A tryptophan on one strand of the target, a bacterial DUF2442 domain-containing protein, lies amid a site made of charged strand residues and a greasy helical patch. The binder is a nanobody of 123 residues. Every structure here is a model, and every gain, loss or tie is computed rather than measured.

Target sequence: MSISANKPLAKNVKFDTDMMWLELVDGRKLGVPLAYFPRLLNAQLEQCQHYEISGGGSGLHWDELDEDISVEYLLMGIGDRARSYSSSENLAA

Starting nanobody: QVQLVESGGGLAKPGGSLRLSCVATGTIGEIFFMGWYRQAPGKDRELVAEISRSGITEYADSVKGRFTISRDDAKNAVYLQMSDLKSEDTAVYYCNIQAPDSRDPIILLSAYWGQGTRVTVSS

Folding the sequences together gives this model.
């Protein structure tokens, strides 16, 4: 099930202590704990800031850290290692 | 049920100053971001300034060095001190706050908007 009327696309990423904040083109902000991504958590801030936006905003890539992140999967919570939320909760809304 | 009450707009001369205020009321969680956007006639709404809960600020290039954003979390308020005003600053200024909807480890913020306060800088 679609999570929005438009594909979620990142235009900017900022790092703040133990979080990274994705700014989406539709104006929403998505906060992701760095603990979810150990390669980012353990990297220097400068390395984290050297990301590339791929797929027109659908993905983030850190060549130095060999890390790729899908914006869609973050928004749906599929990348959460500790849990998987059923799409049925979103459909009920 | 969140309401944003903006104040402090009005008429200024070039080189003058104004201070915008916005107070959020109602049932609202922790506010992660507070900010100001503006929209001049015939133009798209643009970010003017934003401040995070940790105090990290962002400014549009056109206002850097002239405008200062600040927040008061005890009052759920955000302020924009505008100095050295120019005719190009004429616009409707909108207060924006962003607060979480849920307790998920991956936090999606909802945006709340004021109705706008007019700033006119007459040359």
């Amino acid at each position: 099930m679609s999570i929005s009327a438009n594909k979620p696309l990142a235009k900017n990423v900022k790092f703040d202590t133990d979080m990274m904040w994705l700014e989406l083109v539709d104006g929403r902000k998505l906060g992701v704990p760095l603990a979810y991504f150990p390669r980012l958590l353990n990297a220097q801030l400068e390395q984290c800031q050297h990301y590339e936006i791929s797929g027109g905003g659908s993905g983030l890539h850190w060549d130095e850290l060999d890390e790729d992140i899908s914006v869609e999967y973050l928004l749906m919570g599929i990348g959460d290692r500790a849990r998987s939320y059923s799409s049925s909760e979103n459909l009920a809304a | 049920q969140v309401q944003l009450v903006e104040s402090g707009g009005g008429l200024a001369k070039p080189g003058g100053s104004l201070r915008l205020s916005c107070v959020a009321t109602g049932t609202i969680g922790e506010i992660f971001f507070m900010g100001w956007y503006r929209q001049a006639p015939g133009k798209d709404r643009e970010l003017v300034a934003e401040i995070s809960r940790s105090g990290i600020t962002e400014y549009a290039d056109s206002v850097k060095g002239r405008f200062t954003i600040s927040r008061d979390d005890a009052k759920n308020a955000v302020y924009l001190q505008m100095s050295d005003l120019k005719s190009e600053d004429t616009a409707v200024y909108y207060c924006n706050i962003q607060a979480p909807d849920s307790r998920d480890p991956i936090i999606l913020l909802s945006a709340y908007w004021g109705q706008g306060t007019r700033v006119t800088v007459s040359s």

Numbering runs sequentially along each chain and follows no antibody scheme. At the start, the binder's CDR1 rests F32 and F33 against that tryptophan, target W21. Around CDR2, binder E50 and E58 form salt bridges with target K29 and K14, while S54 and I56 meet target D16. CDR3 runs alongside a target strand, its I107 and L109 hydrogen-bonding backbone to backbone with target G31 and K29. The starting design is the first running best.

When I106P and A111P are introduced into CDR3, the complex is predicted to be tighter. Position 106 trades target L30 and L74 for the helical Y36 and I78. P111 reaches target R28, where alanine had no lasting contact, and binder P105 now meets target P33. Proline restricts the backbone and may hold the loop in shape, though neither swap can be credited alone. This mutant becomes the running best.

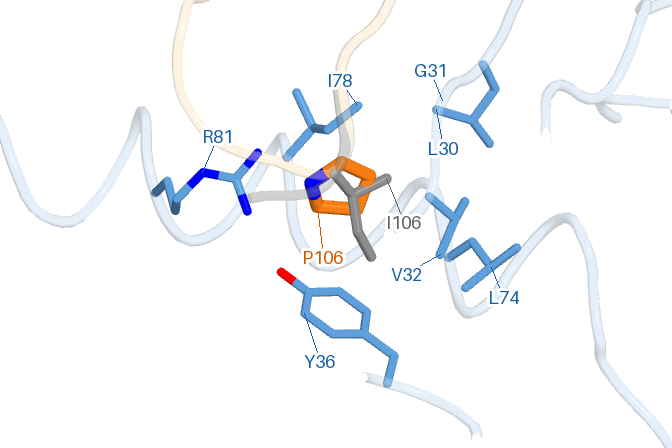
I106P near target L30, Y36, L74 and I78, with the old side chain gray, the new one orange and the target's residues blue. Here and below, any dashes link polar atoms that lie close in one sampled model; the text goes by what most predictions agree on, which may be fewer bonds.

The binder bearing F32E in CDR1 is predicted to engage the target more tightly than the running best does. Glutamate lies against target W21 just as phenylalanine did, so the contacts do not explain the gain, but an aromatic ring seems unnecessary here. E32 is carried forward.

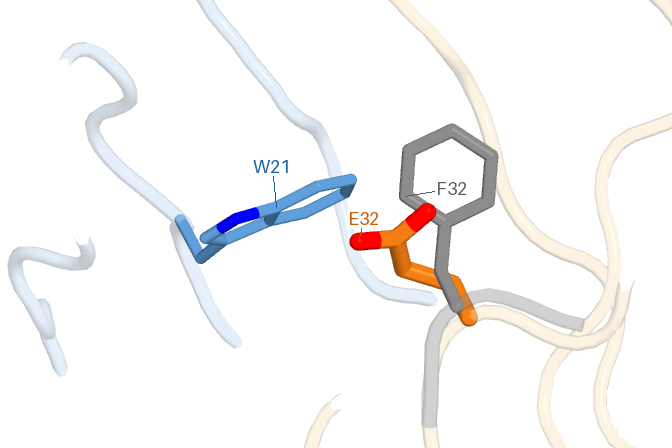
F32E beside target W21.

Engineered into the running best, I56Y in CDR2 and P106W in CDR3 greatly loosen predicted binding. Y56 keeps the contact with target D16. W106 spreads over target V32, P33, Y36, L74 and G77 and hydrogen-bonds to the backbone of the last two, but gives up L30 and I78, while binder P105 loses target P33. The large ring may displace the loop, though the tyrosine could share the blame. Both are dropped.

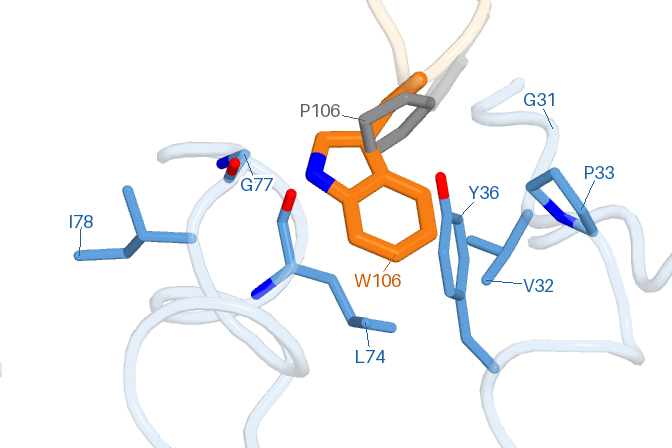
P106W among target V32, P33, Y36, L74 and G77.

When L109I is introduced into CDR3, the modelled complex is much weaker. Leucine touches target W21 and K29 and pairs with the K29 backbone. The isoleucine mutant cannot be placed reliably on the target, so there are no new contacts to explain the loss, and leucine stays.

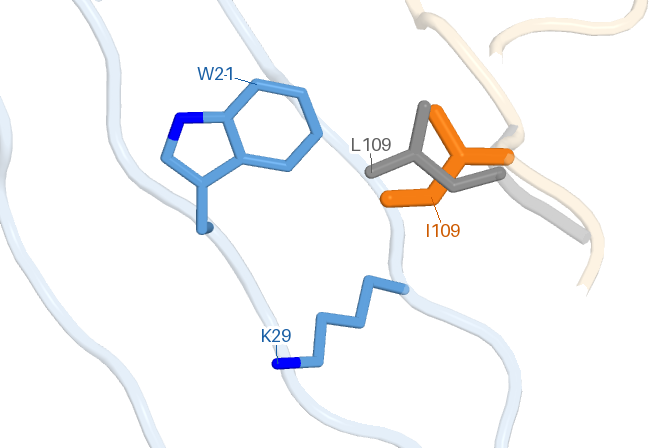
L109I with target W21 and K29.

The binder bearing Q98H in CDR3 is expected to engage the target about as tightly as the running best does. Histidine retains glutamine's contact with target K29 and adds a hydrogen bond to the backbone of target G27, which binder P111 also reaches. These additions bring no clear benefit, and Q98 is kept.

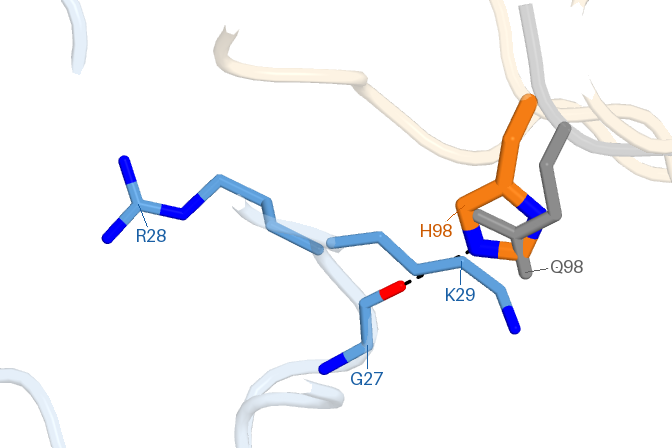
Q98H next to target G27, R28 and K29.

Engineered into the running best, the L109S swap roughly preserves predicted binding. Serine gives up leucine's side-chain contacts with target W21 and K29 but keeps the backbone pairing with K29, and binder P111 gains target G27. The pairing may therefore matter more than hydrophobic bulk at this position. The swap is not adopted.

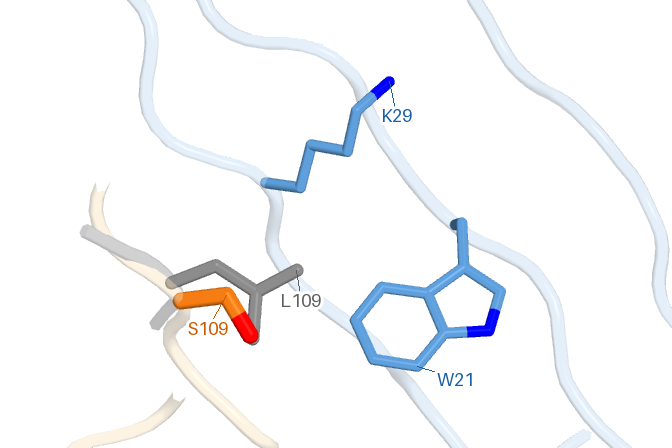
L109S by target W21 and K29, with the old binder laid onto the new pose.

When L108D is introduced into CDR3, the computed complex is much weaker. Leucine sits among target R28, L30 and L75, whereas aspartate forms a salt bridge with R28 and loses both leucines. Nearby, target Y36 passes from binder P106 to P105. An ion pair apparently cannot repay the lost hydrophobic contact and the cost of a charge in greasy surroundings. L108 stays.

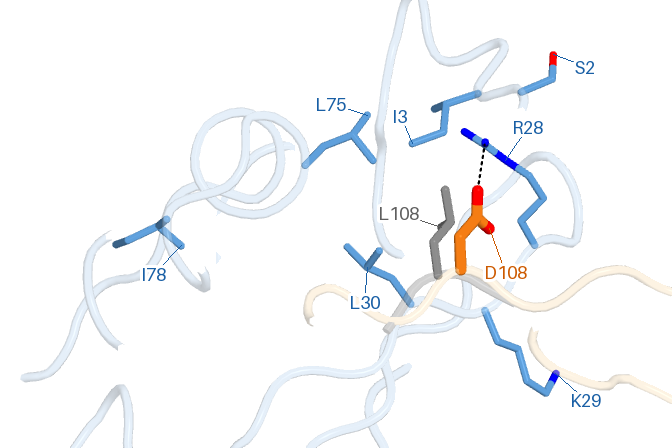
L108D near target R28, L30, L75 and I78.

The binder bearing F33L in CDR1 and L108I in CDR3 is predicted to engage the target far less tightly than the running best does. L33 holds target K29 but loses W21, and I108 keeps only target L75. Binder Q98 also leaves target K29, and binder E32 comes close to the like-charged target D16. Each swap thins the packing, so either could be responsible, and neither is kept.

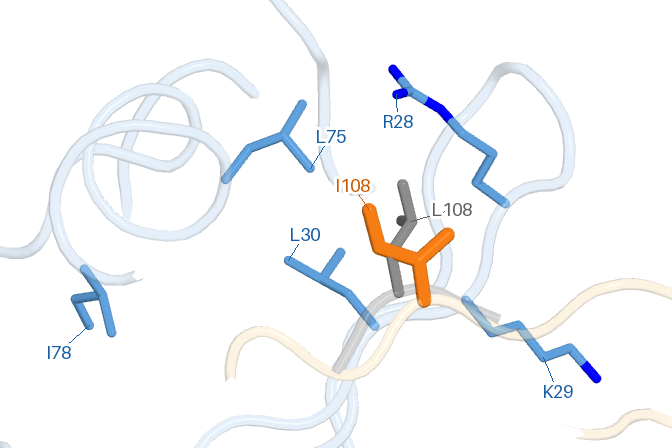
L108I facing target R28, L30 and L75.

Engineered into the running best, S52L in CDR2 leaves predicted binding about the same. Serine's hydrogen bond to target D16 gives way to leucine lying against target K14 and D16. Binder F33 gains target K14, while binder E32 nears the negative charge of D16. The gains and losses seem to cancel, and serine remains.

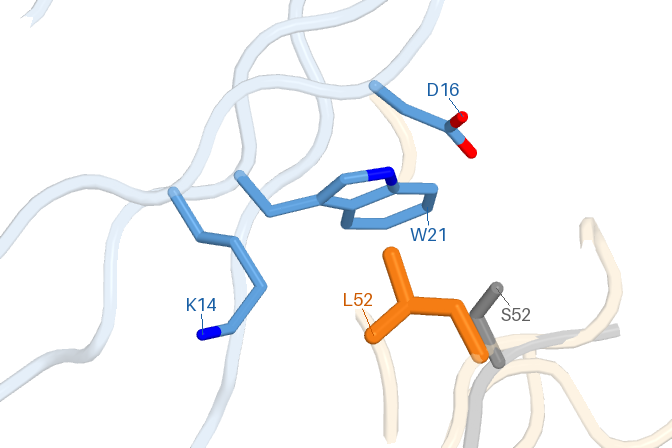
S52L beside target K14, D16 and W21.

When P105F and P106L are introduced into CDR3, the modelled complex is much weaker. F105 leaves target P33 for Y36, I78 and R81, while L106 keeps target L30 and I78 and exchanges Y36 for V32 and L74. The added hydrophobic contact does not account for a loss. Removing adjacent prolines may leave the loop too flexible, and both swaps are discarded.

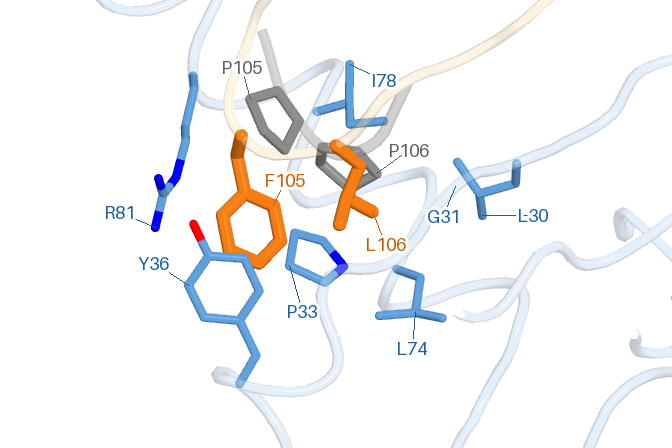
P105F and P106L among target L30, P33, Y36, L74, I78 and R81.

The binder bearing E50Q in CDR2 and P106W in CDR3 is expected to engage the target far less tightly than the running best does. The salt bridge to target K29 becomes a neutral hydrogen bond. W106 again reaches target P33 and L74 and abandons I78, and binder P105 again loses P33. This repeated pattern casts suspicion on tryptophan, although the lost charge may also contribute. Neither swap is retained.

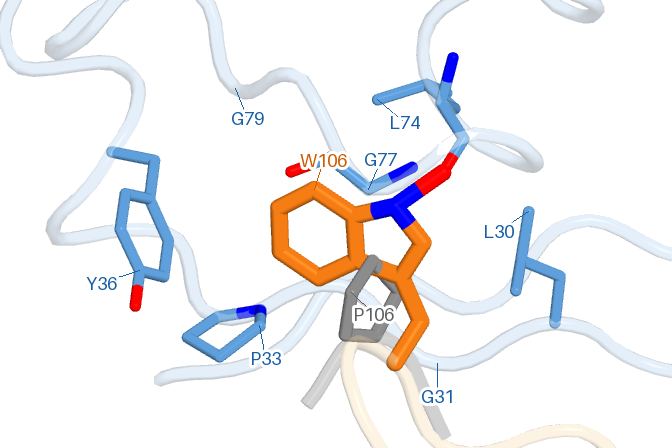
P106W near target L30, P33, Y36 and L74.

Engineered into the running best, the L109T swap tightens predicted binding. Threonine keeps the contact with target W21 and the backbone pairing with K29, and adds a further hydrogen bond to the K29 backbone. Binder P111 also meets target G27. Threonine plausibly combines a polar bond with the packing that serine lacks. It branches near the backbone as isoleucine does, so branching alone cannot explain that mutant's result. T109 joins the running best.

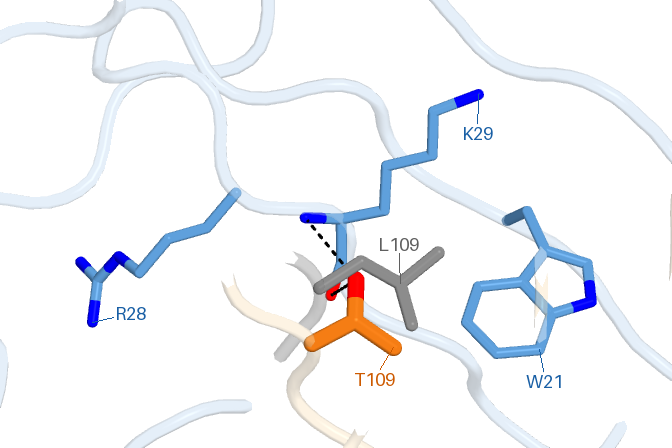
L109T alongside target W21, R28 and K29.

When S54L and E58D are introduced into CDR2, the computed strength of the complex is little different. L54 leans on target D16 where serine made a hydrogen bond, and binder S52 loses its bond to D16 too. The shorter D58 still forms the salt bridge with target K14. This edge of the site seems tolerant, but neither swap is taken up.

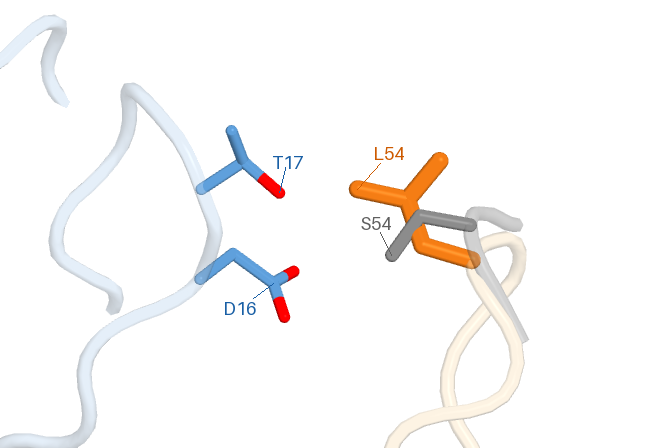
S54L next to target D16 and T17.

The binder bearing S52Y is predicted to engage the target about as tightly as the running best does. Tyrosine rests against target D16 in place of serine's hydrogen bond. As with leucine, a larger side chain appears to fit without adding anything, so S52 stays.

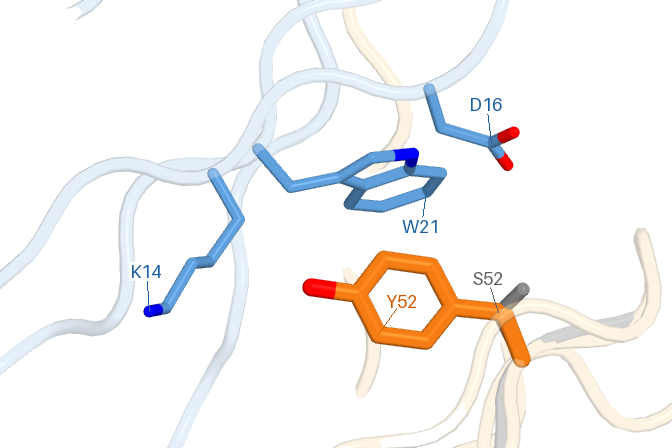
S52Y by target K14, D16 and W21, with the old binder laid onto the new pose.

Engineered into the running best, the T109K swap greatly loosens predicted binding. Lysine still touches target W21 and pairs with the K29 backbone, but threonine's extra hydrogen bond is gone and the binder shifts. Binder P105 loses target P33 and Y36, and binder I107 moves from target W21 to L30. A long, positive side chain may be unwelcome so near target K29. Threonine is retained.

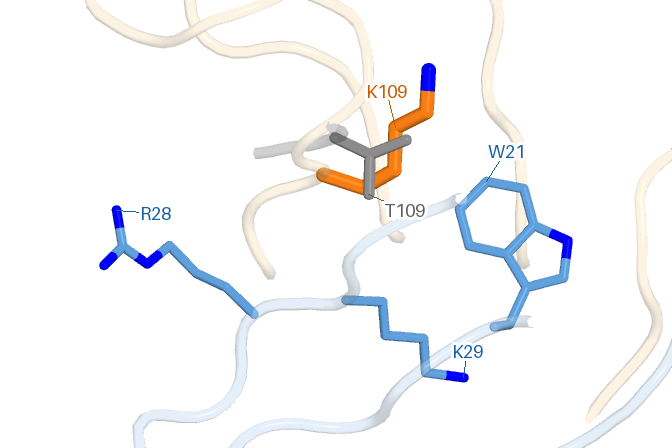
T109K near target W21, R28 and K29.

When I107W is introduced into CDR3, the modelled complex is weaker. The backbone bond to target G31 survives, but the side chain leaves target W21 for G31, I78 and G79. The binder sits differently, and its P105 loses both target P33 and a backbone hydrogen bond to Y36. The ring is probably too bulky for isoleucine's place, and I107 stays.

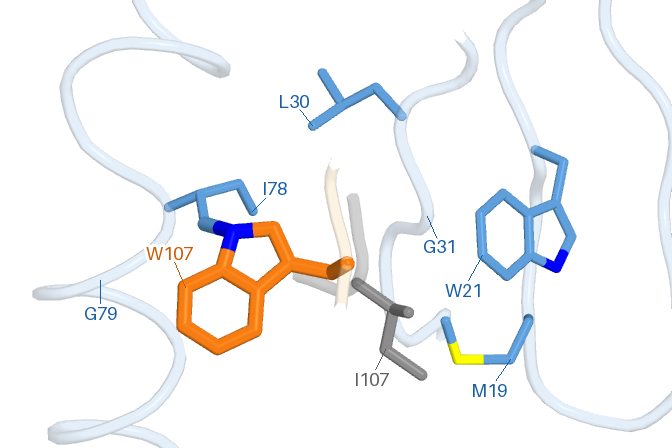
I107W among target W21, G31, I78 and G79.

The binder bearing L108V is predicted to engage the target less tightly than the running best does. Leucine here spans target R28, L30, L75 and I78, while valine reaches only L75. Binder P105 also loses its bond to target Y36. Together with the aspartate and isoleucine mutants, this suggests that the pocket needs leucine's shape as well as its hydrophobicity. The swap is set aside.

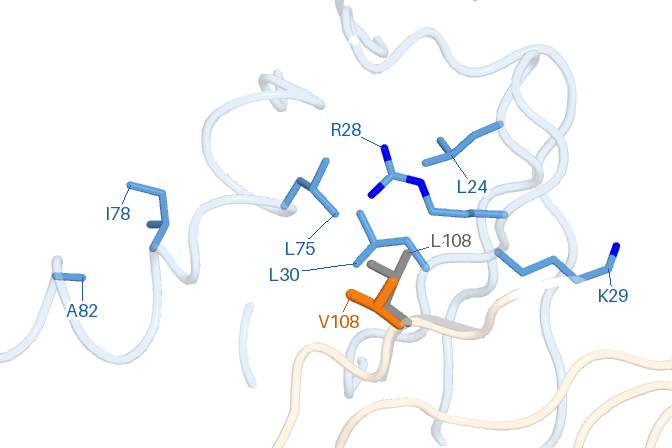
L108V facing target R28, L30, L75 and I78.

Engineered into the running best, S102E and P106V in CDR3 loosen predicted binding. E102 just grazes target I78, where serine had no stable partner. V106 keeps target Y36 and I78 and adds L30, yet binder P105 loses target P33 and Y36. Proline at 106 may help position its neighbour, though the effects of the swaps cannot be separated. Both are dropped.

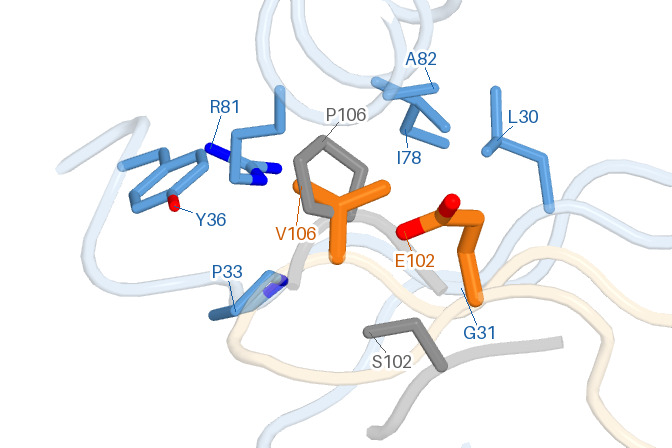
S102E and P106V near target L30, P33, Y36 and I78.

The best design overall is the L109T mutant, which also carries F32E, I106P and A111P. It is predicted to bind far better than the starting nanobody, and its modelled interface is a confident one.

Final nanobody: QVQLVESGGGLAKPGGSLRLSCVATGTIGEIEFMGWYRQAPGKDRELVAEISRSGITEYADSVKGRFTISRDDAKNAVYLQMSDLKSEDTAVYYCNIQAPDSRDPPILTSPYWGQGTRVTVSS

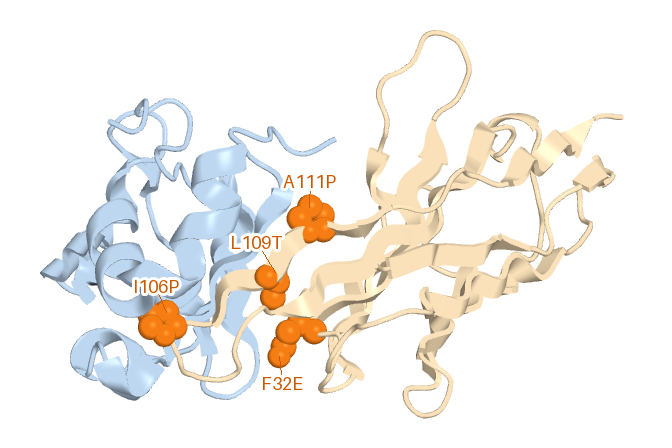
The whole final complex, with the target pale blue, the binder pale orange and the side chains that differ from the start as orange spheres.

The predictions favor a binder whose CDR3 pairs with the target strand at K29 and G31 and fits closely around it. They prefer isoleucine over tryptophan at binder 107, beside target W21, and leucine at 108, against target L30, L75 and I78. At 109 they favor threonine, small enough to fit and able both to touch W21 and to hydrogen-bond to the K29 backbone. Prolines at 105, 106 and 111 are favored as a set, covering target P33, Y36, I78 and R28.

Outside CDR3, glutamate is preferred to phenylalanine at binder 32. F33 on target W21 and E50 opposite target K29 look worth keeping, though neither is tested alone, and either acidic residue at 58 appears able to serve target K14. Binder positions 52, 54 and 98 seem tolerant, with nothing gained from the swaps tried. The predictions argue against aspartate or valine at 108, isoleucine or lysine at 109, and bulky replacements at 105 to 107, even those that touch more of the target.